The starting design was a nanobody directed at TusD, a sulfurtransferase complex subunit from an unclassified gammaproteobacterium. All structures here were modeled, so every binding effect is a prediction rather than a measurement.

Target sequence: MKISVVVQGSPYSQCCASALAYTEAALESGHEISRVFFHQDGVLVANHFSSPPQDEPDIGKMWSELAEKHELELVVCITSASRRGILDEAESNRNDSKSYNLAANFIVGGLGLLMDAVLESDRAITFGG

Starting nanobody: QVQLVESGGGLVQAGGSLRLSCAASGRLDDDDLQGWFRQAPGKEREFVAVVEDSDDFTDYAHSVKGRFTISRDNAKNTVYLQMNSLKPEDTAVYYCAVALIEGGIDLIAYWGQGTQVTVSS

Structure prediction before any mutation:
């Protein structure tokens, strides 16, 4: 089964962690993940400067590691990201910023990538909303 | 359920303009995506443009950037595609589509019937 995952809830909510658990279980069951798309507050997971409390898991790092292990495409919505201060190097340059904070194994993309994924997948599932 | 009705297609000379309309029946929520796709004869369907209700953000295929503009009229529950500087390679059936959340979790796509756009050289 080919599955797209949309994450709208922040890394401070259960829905981001639930999406991570779902994605890992789907991959272990032999399903294909088309892409994971982070939208609205979900983009905050890709802030490389985030420093969670010692008693909380680092959800962003867990997503990055899962993506590296399975070669997942982790897409951060360009508009949601820009509004929340999440920039890759290209967006940093366009905004005259001297630094960028997109975490490893995430890419910035437009809503066209989400729409394509929904149309190409057998199922598209949203966490948070 | 959502029904989509496209209009505004037709025959136009290269360099001309057309405006496509997509009227939606039913309620669309903040996170819904509304967009346009096209399919030329013998080719796969391809993405053209999308708009998001919650952020009012747009995205375009590279081949149409700067020539096409997607917009929305919430009072009429209608999405428009303004197509300028049309080229023969824009000839296709244009489909309106929405992706909306059903049951609070699943994203489900609905499609219109399509409207023909033909650009003559």
């Amino acid at each position: 089964m080919k599955i797209s995952v949309v994450v709208q809830g922040s890394p401070y909510s259960q829905c981001c962690a639930s999406a991570l658990a779902y994605t890992e279980a789907a991959l272990e069951s032999g399903h294909e993940i088309s892409r994971v798309f982070f939208h609205q507050d979900g983009v905050l997971v890709a802030n490389h400067f985030s420093s969670p409390p010692q008693d909380e898991p680092d959800i962003g790092k867990m997503w990055s590691e899962l993506a590296e292990k399975h070669e997942l495409e982790l897409v951060v919505c360009i508009t949601s990201a820009s509004r929340r201060g999440i920039l890759d190097e290209a967006e940093s340059n366009r905004n005259d910023s001297k630094s960028y904070n997109l975490a490893a194994n995430f890419i910035v993309g437009g809503l066209g990538l989400l729409m394509d994924a929904v149309l190409e997948s057998d199922r598209a599932i949203t966490f948070g909303g | 359920q959502v029904q989509l009705v496209e209009s505004g297609g037709g025959l136009v000379q290269a360099g001309g303009s057309l405006r496509l309309s997509c009227a939606a029946s039913g309620r669309l929520d903040d996170d819904d995506l509304q967009g346009w796709f096209r399919q030329a004869p013998g080719k796969e369907r391809e993405f053209v443009a999308v708009v998001e209700d919650s952020d009012d953000f747009t995205d375009y295929a590279h081949s149409v950037k700067g020539r096409f503009t997607i917009s929305r009229d919430n009072a009429k529950n209608t999405v428009y595609l303004q197509m300028n500087s049309l080229k023969p390679e824009d000839t296709a059936v244009y489909y309106c589509a929405v992706a909306l959340i059903e049951g609070g979790i699943d994203l489900i796509a609905y499609w219109g019937q399509g409207t023909q756009v033909t650009v003559s050289s």

Residues are numbered sequentially along each chain, not by an antibody scheme. The nanobody's L33, F37, F47, V50, A99 and W111 covered a largely hydrophobic target helix running from L111 to L119. In CDR2, D59 hydrogen-bonded to the backbone at the start of that helix, E52 bonded to target H39, and D55 formed a salt bridge with target R83. CDR3 lay along a target strand, pairing backbone to backbone with its A124 and T126.

## Step 1: position 105

The first change was I to N at position 105, whose backbone bonded to target T126. One would expect this variant to bind more tightly than the starting design, and it became the parent sequence, the base for further changes. N105 kept the same bonds, so the contacts did not explain the gain.

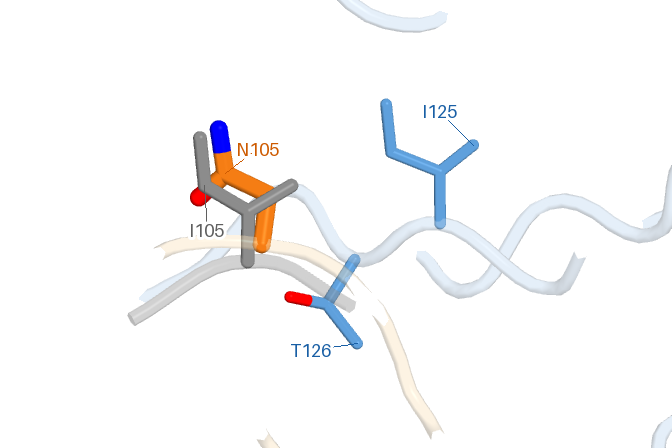
I to N at position 105 beside target I125 and T126, with the old side chain gray, the new one orange and target residues blue. Throughout, dashed lines are the polar contacts of just the one model drawn; some don't hold up in repeat predictions, and the text doesn't count them.

## Step 2: positions 55 and 106

D to R at position 55 came with D to Y at position 106. The aspartates had formed salt bridges with target R83 and R123, respectively. The pair was flagged as probably far tighter than the parent sequence, and both changes were kept.

Y106 rested against target V6, L114, V118 and T126 and paired with the backbone of A124, while binder G104 took over the bonds to T126 from N105. Burying an aromatic ring in this mostly nonpolar patch plausibly outweighed placing R55 near the like charge of target R83, though neither change was tested alone.

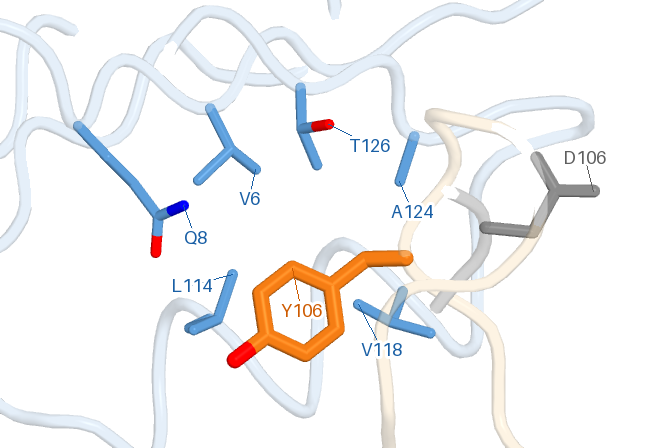
D to Y at position 106 among target V6, L114, V118 and T126, with the old binder laid onto the new pose.

## Step 3: positions 57, 103 and 107

This step combined F to G at position 57, G to D at position 103 and L to I at position 107. F57 had leaned on target T79 and R83, G103 had no stable contact, and L107 had grazed target V118. The predicted outcome against the parent sequence was a gain, and all three were carried forward.

The new residues made only faint contact or none, but binder E52 gained a hydrogen bond to target H39. Removing the bulky ring may have let CDR2 settle, although no single change can be credited.

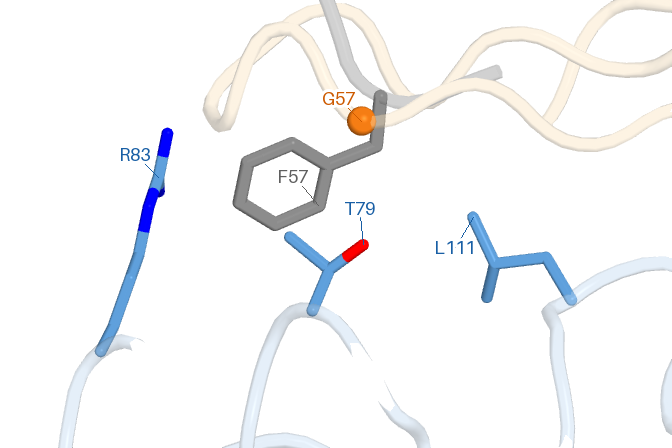
F to G at position 57 near target T79, R83 and L111.

## Step 4: positions 55 and 106

R to G at position 55 accompanied Y to E at position 106. R55 had touched target R83, and Y106 had filled the patch around target V6. Predicted affinity went down, so the parent sequence stood.

G55 kept the backbone bond to target R83, while E106 left the patch for a salt bridge with target R123. An exposed ion pair was probably poor compensation for a buried ring.

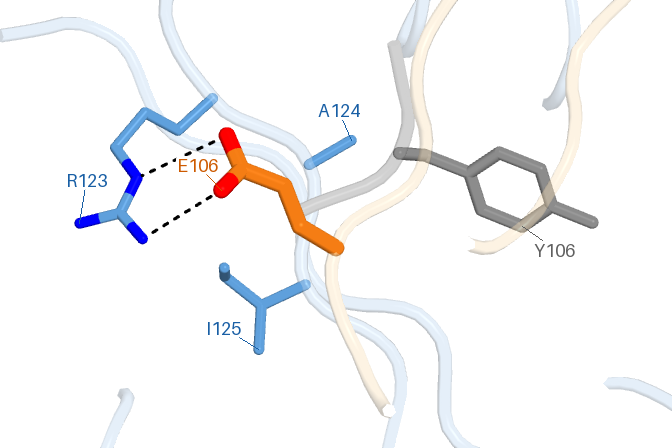
Y to E at position 106 beside target R123, A124 and I125, with the old binder overlaid.

## Step 5: position 33

L to V at position 33 shortened a CDR1 side chain that had touched target L111, L114 and M115. One would expect weaker binding than with the parent sequence, and the change was dropped. V33 reached only M115, suggesting that this site needed length as well as hydrophobicity.

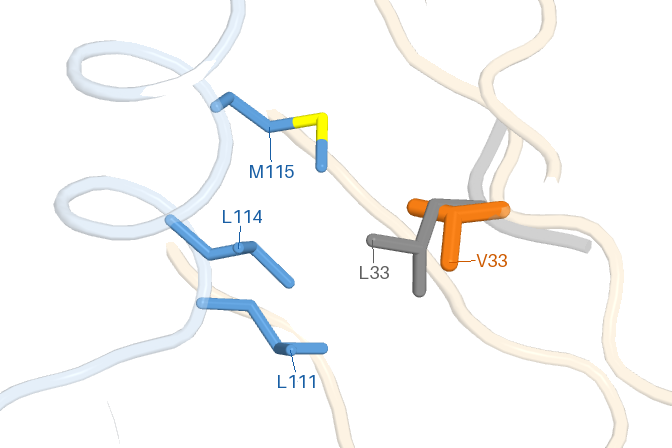
L to V at position 33 facing target L111, L114 and M115.

## Step 6: positions 50, 57 and 104

The changes were V to Y at position 50, G to V at position 57 and G to Y at position 104. V50 had contacted target L111 and M115, G57 had brushed T79 and L111, and G104 had bonded to T126. The variant was flagged as probably far looser than the parent sequence and was set aside.

It could not be placed reliably on the target. Crowding from three larger side chains is a reasonable guess, but no contacts were available to confirm it.

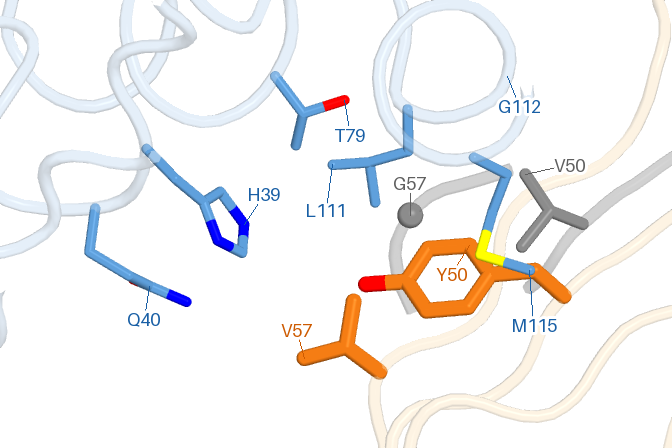
V to Y at position 50 and G to V at position 57, with target H39, T79, L111 and M115.

## Step 7: positions 59 and 99

D to L at position 59 was paired with A to G at position 99. D59 had bonded to the backbone of target L111 and G112, and A99 had touched target M115. The computed outcome was a large loss against the parent sequence, which stayed.

Again no dependable pose emerged. Aspartate suits the exposed backbone NH groups at the start of a helix, and leucine's side chain cannot bond to them. That may explain the loss, though losing the methyl group of A99 could also have mattered.

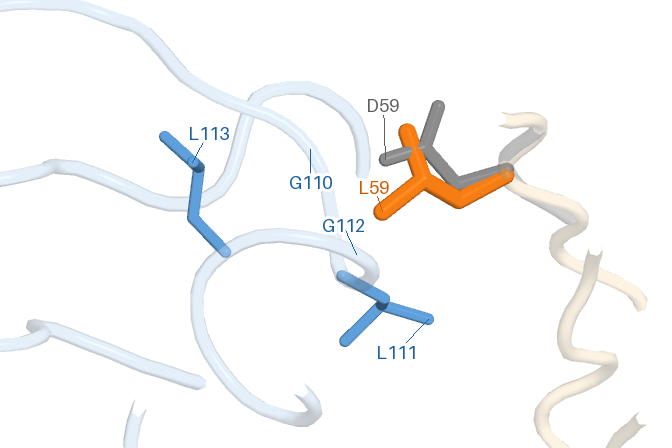
D to L at position 59 near target G110 to L113, with the variant laid onto the earlier pose.

## Step 8: positions 99, 104 and 106

This step made A to V at position 99, G to T at position 104 and Y to E at position 106. The old residues had met target M115, T126 and the V6 patch, respectively. Predicted affinity fell below that of the parent sequence, and none was kept.

The pose shifted: V99 added target V118, T104 reached F127 and G128, and E106 paired with R123. These additions apparently did not make up for the parent's CDR3 arrangement.

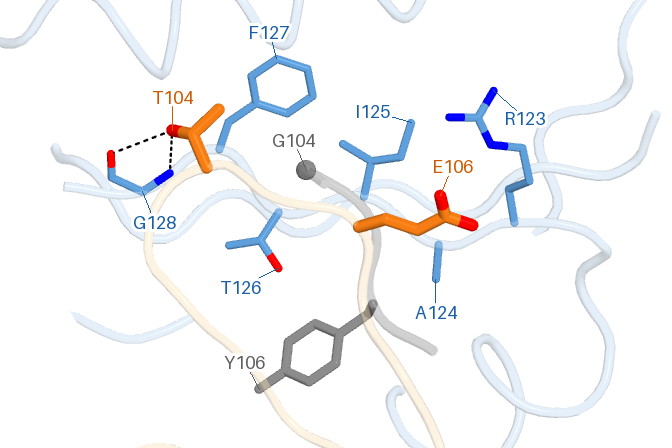
Y to E at position 106 and G to T at position 104 along target R123 to G128, with the old binder overlaid.

## Step 9: positions 52 and 108

E to L at position 52 came with I to V at position 108. E52 had hydrogen-bonded to target H39 and Q40, and I108 had rested on target V118 and L119. One would expect this variant to bind far more weakly than the parent sequence, so it was discarded.

L52 traded the polar bonds for contact with target L111, V108 lost its hold, and binder G104 released target T126. Either change could have been responsible.

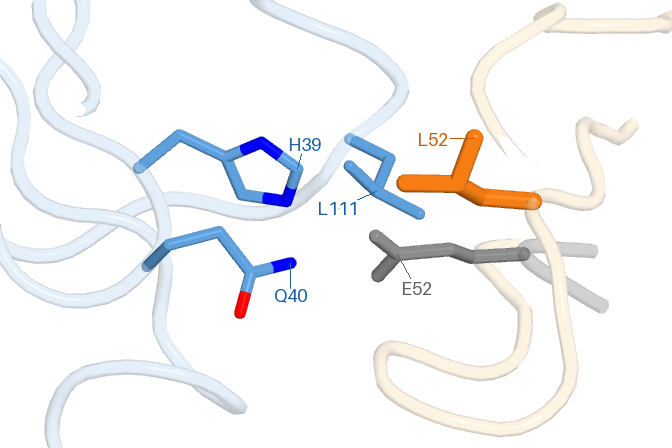
E to L at position 52 near target H39, Q40 and L111.

## Step 10: position 59

D to H at position 59 replaced only the aspartate bonded to the backbone of target L111 and G112. It was flagged as probably far looser than the parent sequence and was not retained.

H59 bonded to target T79 and L111 but no longer to G112, and binder L33 and V50 lost some helix contact. The bulkier, mostly neutral ring probably capped the helix less well than a compact negative charge.

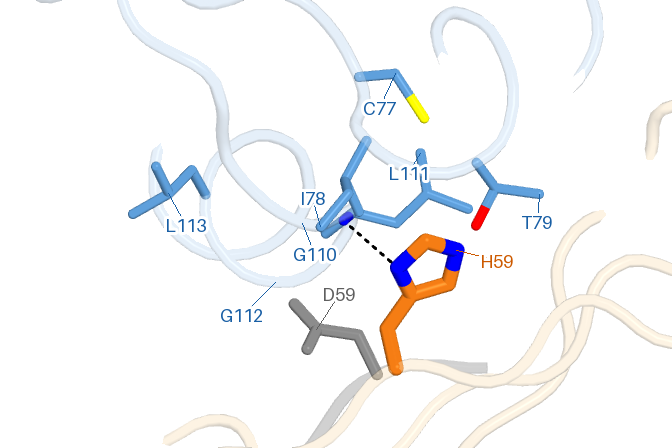
D to H at position 59 with target T79, G110, L111 and G112.

## Step 11: positions 101, 105 and 106

I to F at position 101 joined N to G at position 105 and Y to E at position 106. The old residues had touched target T126, R123 and the V6 patch, respectively. The modeled outcome was a loss, leaving the parent sequence in place.

In a shifted pose, F101 still touched target T126, G105 bonded to it, and E106 again paired with R123. Binder I107 moved onto target V6 and V118, but seemingly could not replace the tyrosine.

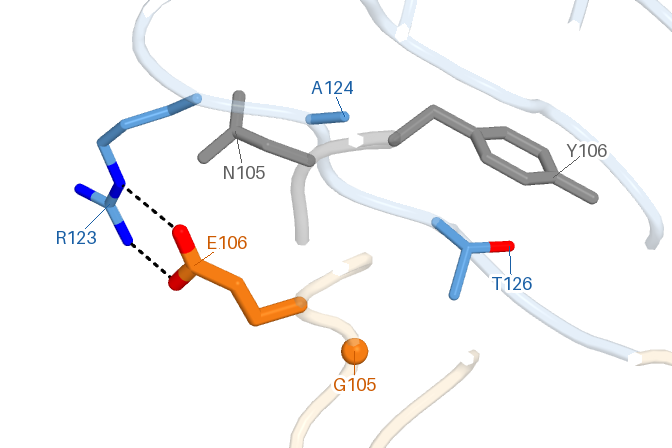
Y to E at position 106 and N to G at position 105 near target R123, A124 and T126, with the old binder overlaid.

## Step 12: positions 104 and 105

Here G to D at position 104 accompanied N to G at position 105. G104 had bonded to target T126, and N105 had leaned on target R123. Predicted affinity went down, and the parent sequence was retained.

D104 made no lasting contact, and G105 took over the backbone pairing. Binder Y106 slid from target V6 toward R123 and I125, suggesting that its neighbors helped determine where the ring pointed.

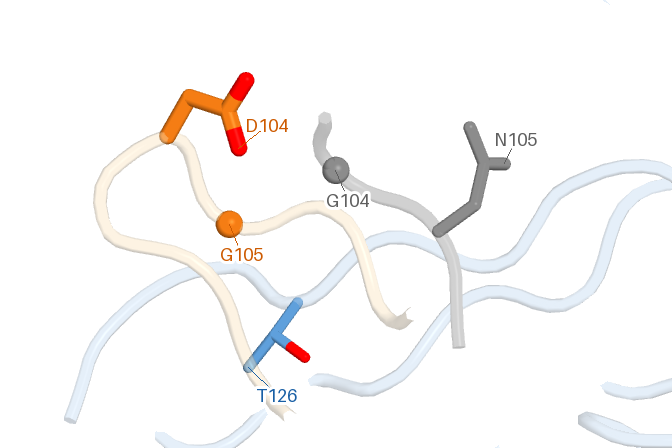
G to D at position 104 and N to G at position 105 by target T126, with the old binder overlaid.

## Step 13: position 108

I to L at position 108 exchanged the residue lying on target V118 and L119 for its isomer. One would expect far weaker binding than with the parent sequence, and the change was rejected.

L108 had no stable contact, and the pairing with target T126 slipped from binder G104 to N105. Isoleucine's particular shape probably helped hold CDR3 in register. Branching near the backbone seemed insufficient by itself, since valine had also lost contact in step 9.

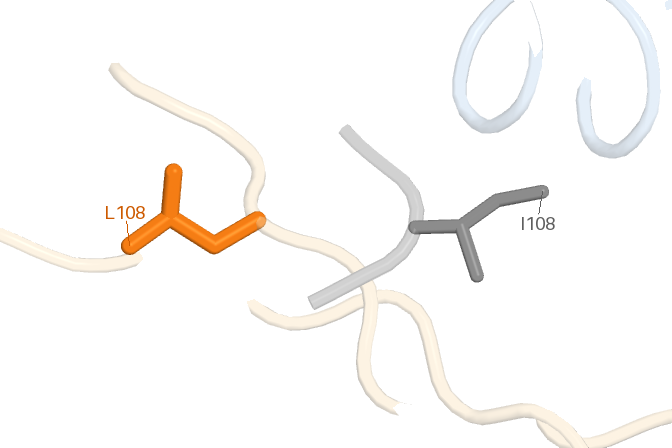
I to L at position 108, with the old binder laid onto the new pose.

## Step 14: positions 52, 106 and 108

The changes were E to D at position 52, Y to N at position 106 and I to E at position 108. E52 had engaged target H39 and Q40, Y106 the V6 patch, and I108 target V118 and L119. The variant was flagged as probably far looser than the parent sequence and went no further.

D52 touched target L111 without the hydrogen bonds, perhaps being too short. N106 only skimmed the strand and E108 had no steady partner, as might be expected of polar residues at nonpolar sites.

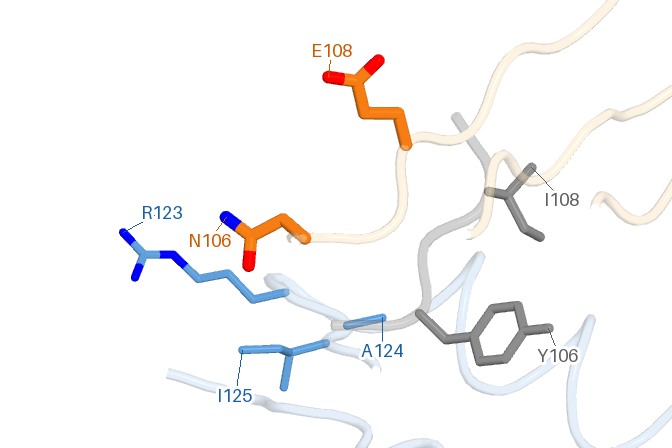
Y to N at position 106 and I to E at position 108 with target R123 to I125, the old binder overlaid.

## Step 15: positions 104 and 108

G to P at position 104 was combined with I to L at position 108. G104 had bonded to target T126, and I108 had touched target V118 and L119. The predicted outcome was a large loss, so the parent sequence remained.

Proline, which lacks a backbone NH, merely grazed T126, and binder Y106 left target V6 and L114. L108 again lost contact and had been very costly alone, so proline's share was unclear.

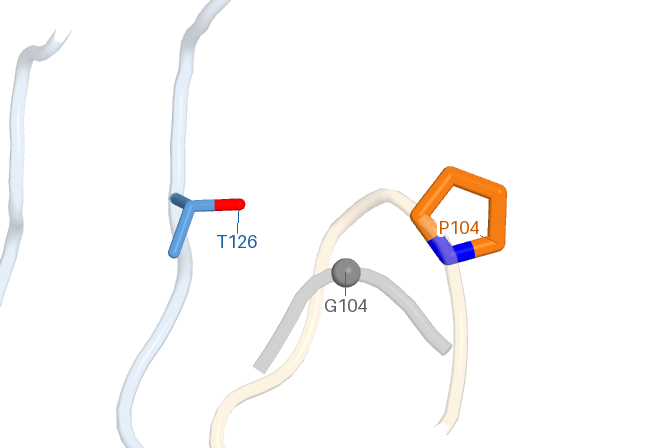
G to P at position 104 beside target T126.

## Step 16: positions 33 and 55

L to G at position 33 came with R to S at position 55. L33 had spanned target L111, L114 and M115, while R55 had contacted target R83. Predicted affinity dropped relative to the parent sequence, and neither was kept.

G33 no longer held the helix, and S55 only brushed target T79 and R83. Lost hydrophobic contact at position 33 would fit step 5, though serine may have contributed.

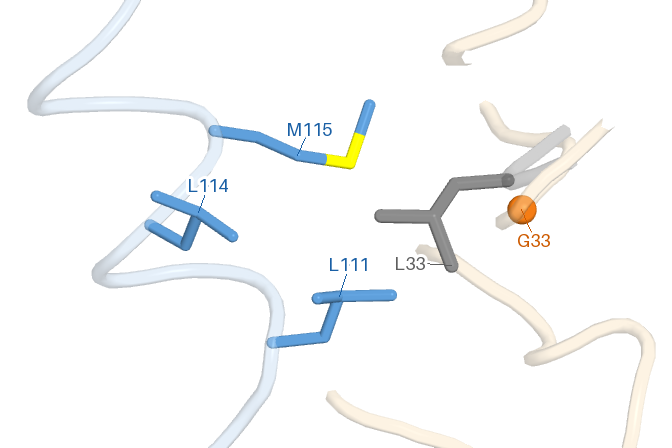
L to G at position 33 facing target L111, L114 and M115.

## Step 17: positions 101, 106 and 108

This step made I to V at position 101, Y to G at position 106 and I to A at position 108. I101 had touched target T126, Y106 the V6 patch, and I108 target V118 and L119. One would expect far weaker binding than with the parent sequence, which stayed unchanged.

V101 kept its contact, but G106 just grazed target A124 and A108 held nothing steadily. Removing two hydrophobic anchors was the likely cause.

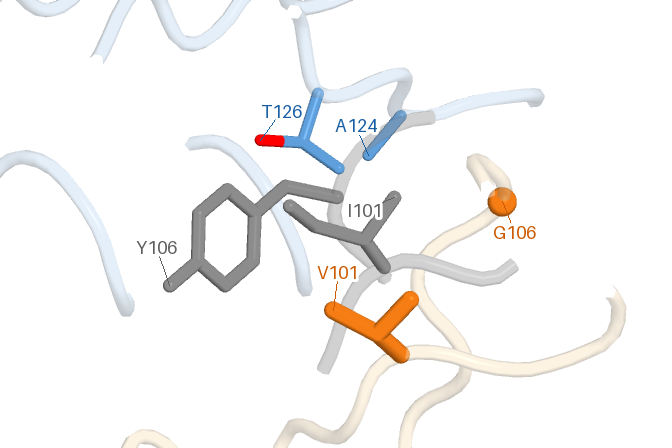
Y to G at position 106 and I to V at position 101 near target A124 and T126, with the old binder overlaid.

## The resulting design

The best design was the one reached in step 3, predicted to bind far more tightly than the start. It carried N105, R55, Y106, G57, D103 and I107.

Final nanobody: QVQLVESGGGLVQAGGSLRLSCAASGRLDDDDLQGWFRQAPGKEREFVAVVEDSRDGTDYAHSVKGRFTISRDNAKNTVYLQMNSLKPEDTAVYYCAVALIEDGNYIIAYWGQGTQVTVSS

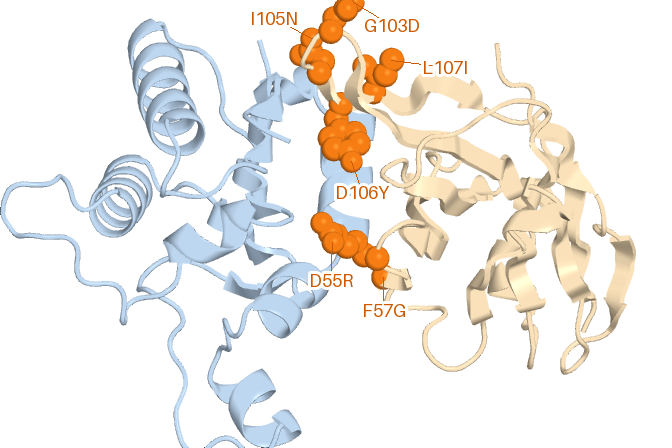
The final complex, with the target pale blue, the binder pale orange and the changed side chains as orange spheres.

The predictions favored a binder that covered the target helix with well-fitted hydrophobic side chains: leucine at position 33 and specifically isoleucine at 108, alongside F37, F47, V50, A99 and W111, which were never tested singly. They favored tyrosine at 106, lodged among target V6, L114 and V118, with glycine at 104 pairing with the strand. At the polar edge, they favored aspartate at 59 to cap the helix and, less certainly, glutamate at 52 to reach target H39 and Q40.

They argued against shortening binder position 33, reshaping 108, replacing the aspartate at 59, enlarging 50, 57 and 104 together, or trading the ring at 106 for a salt bridge with target R123.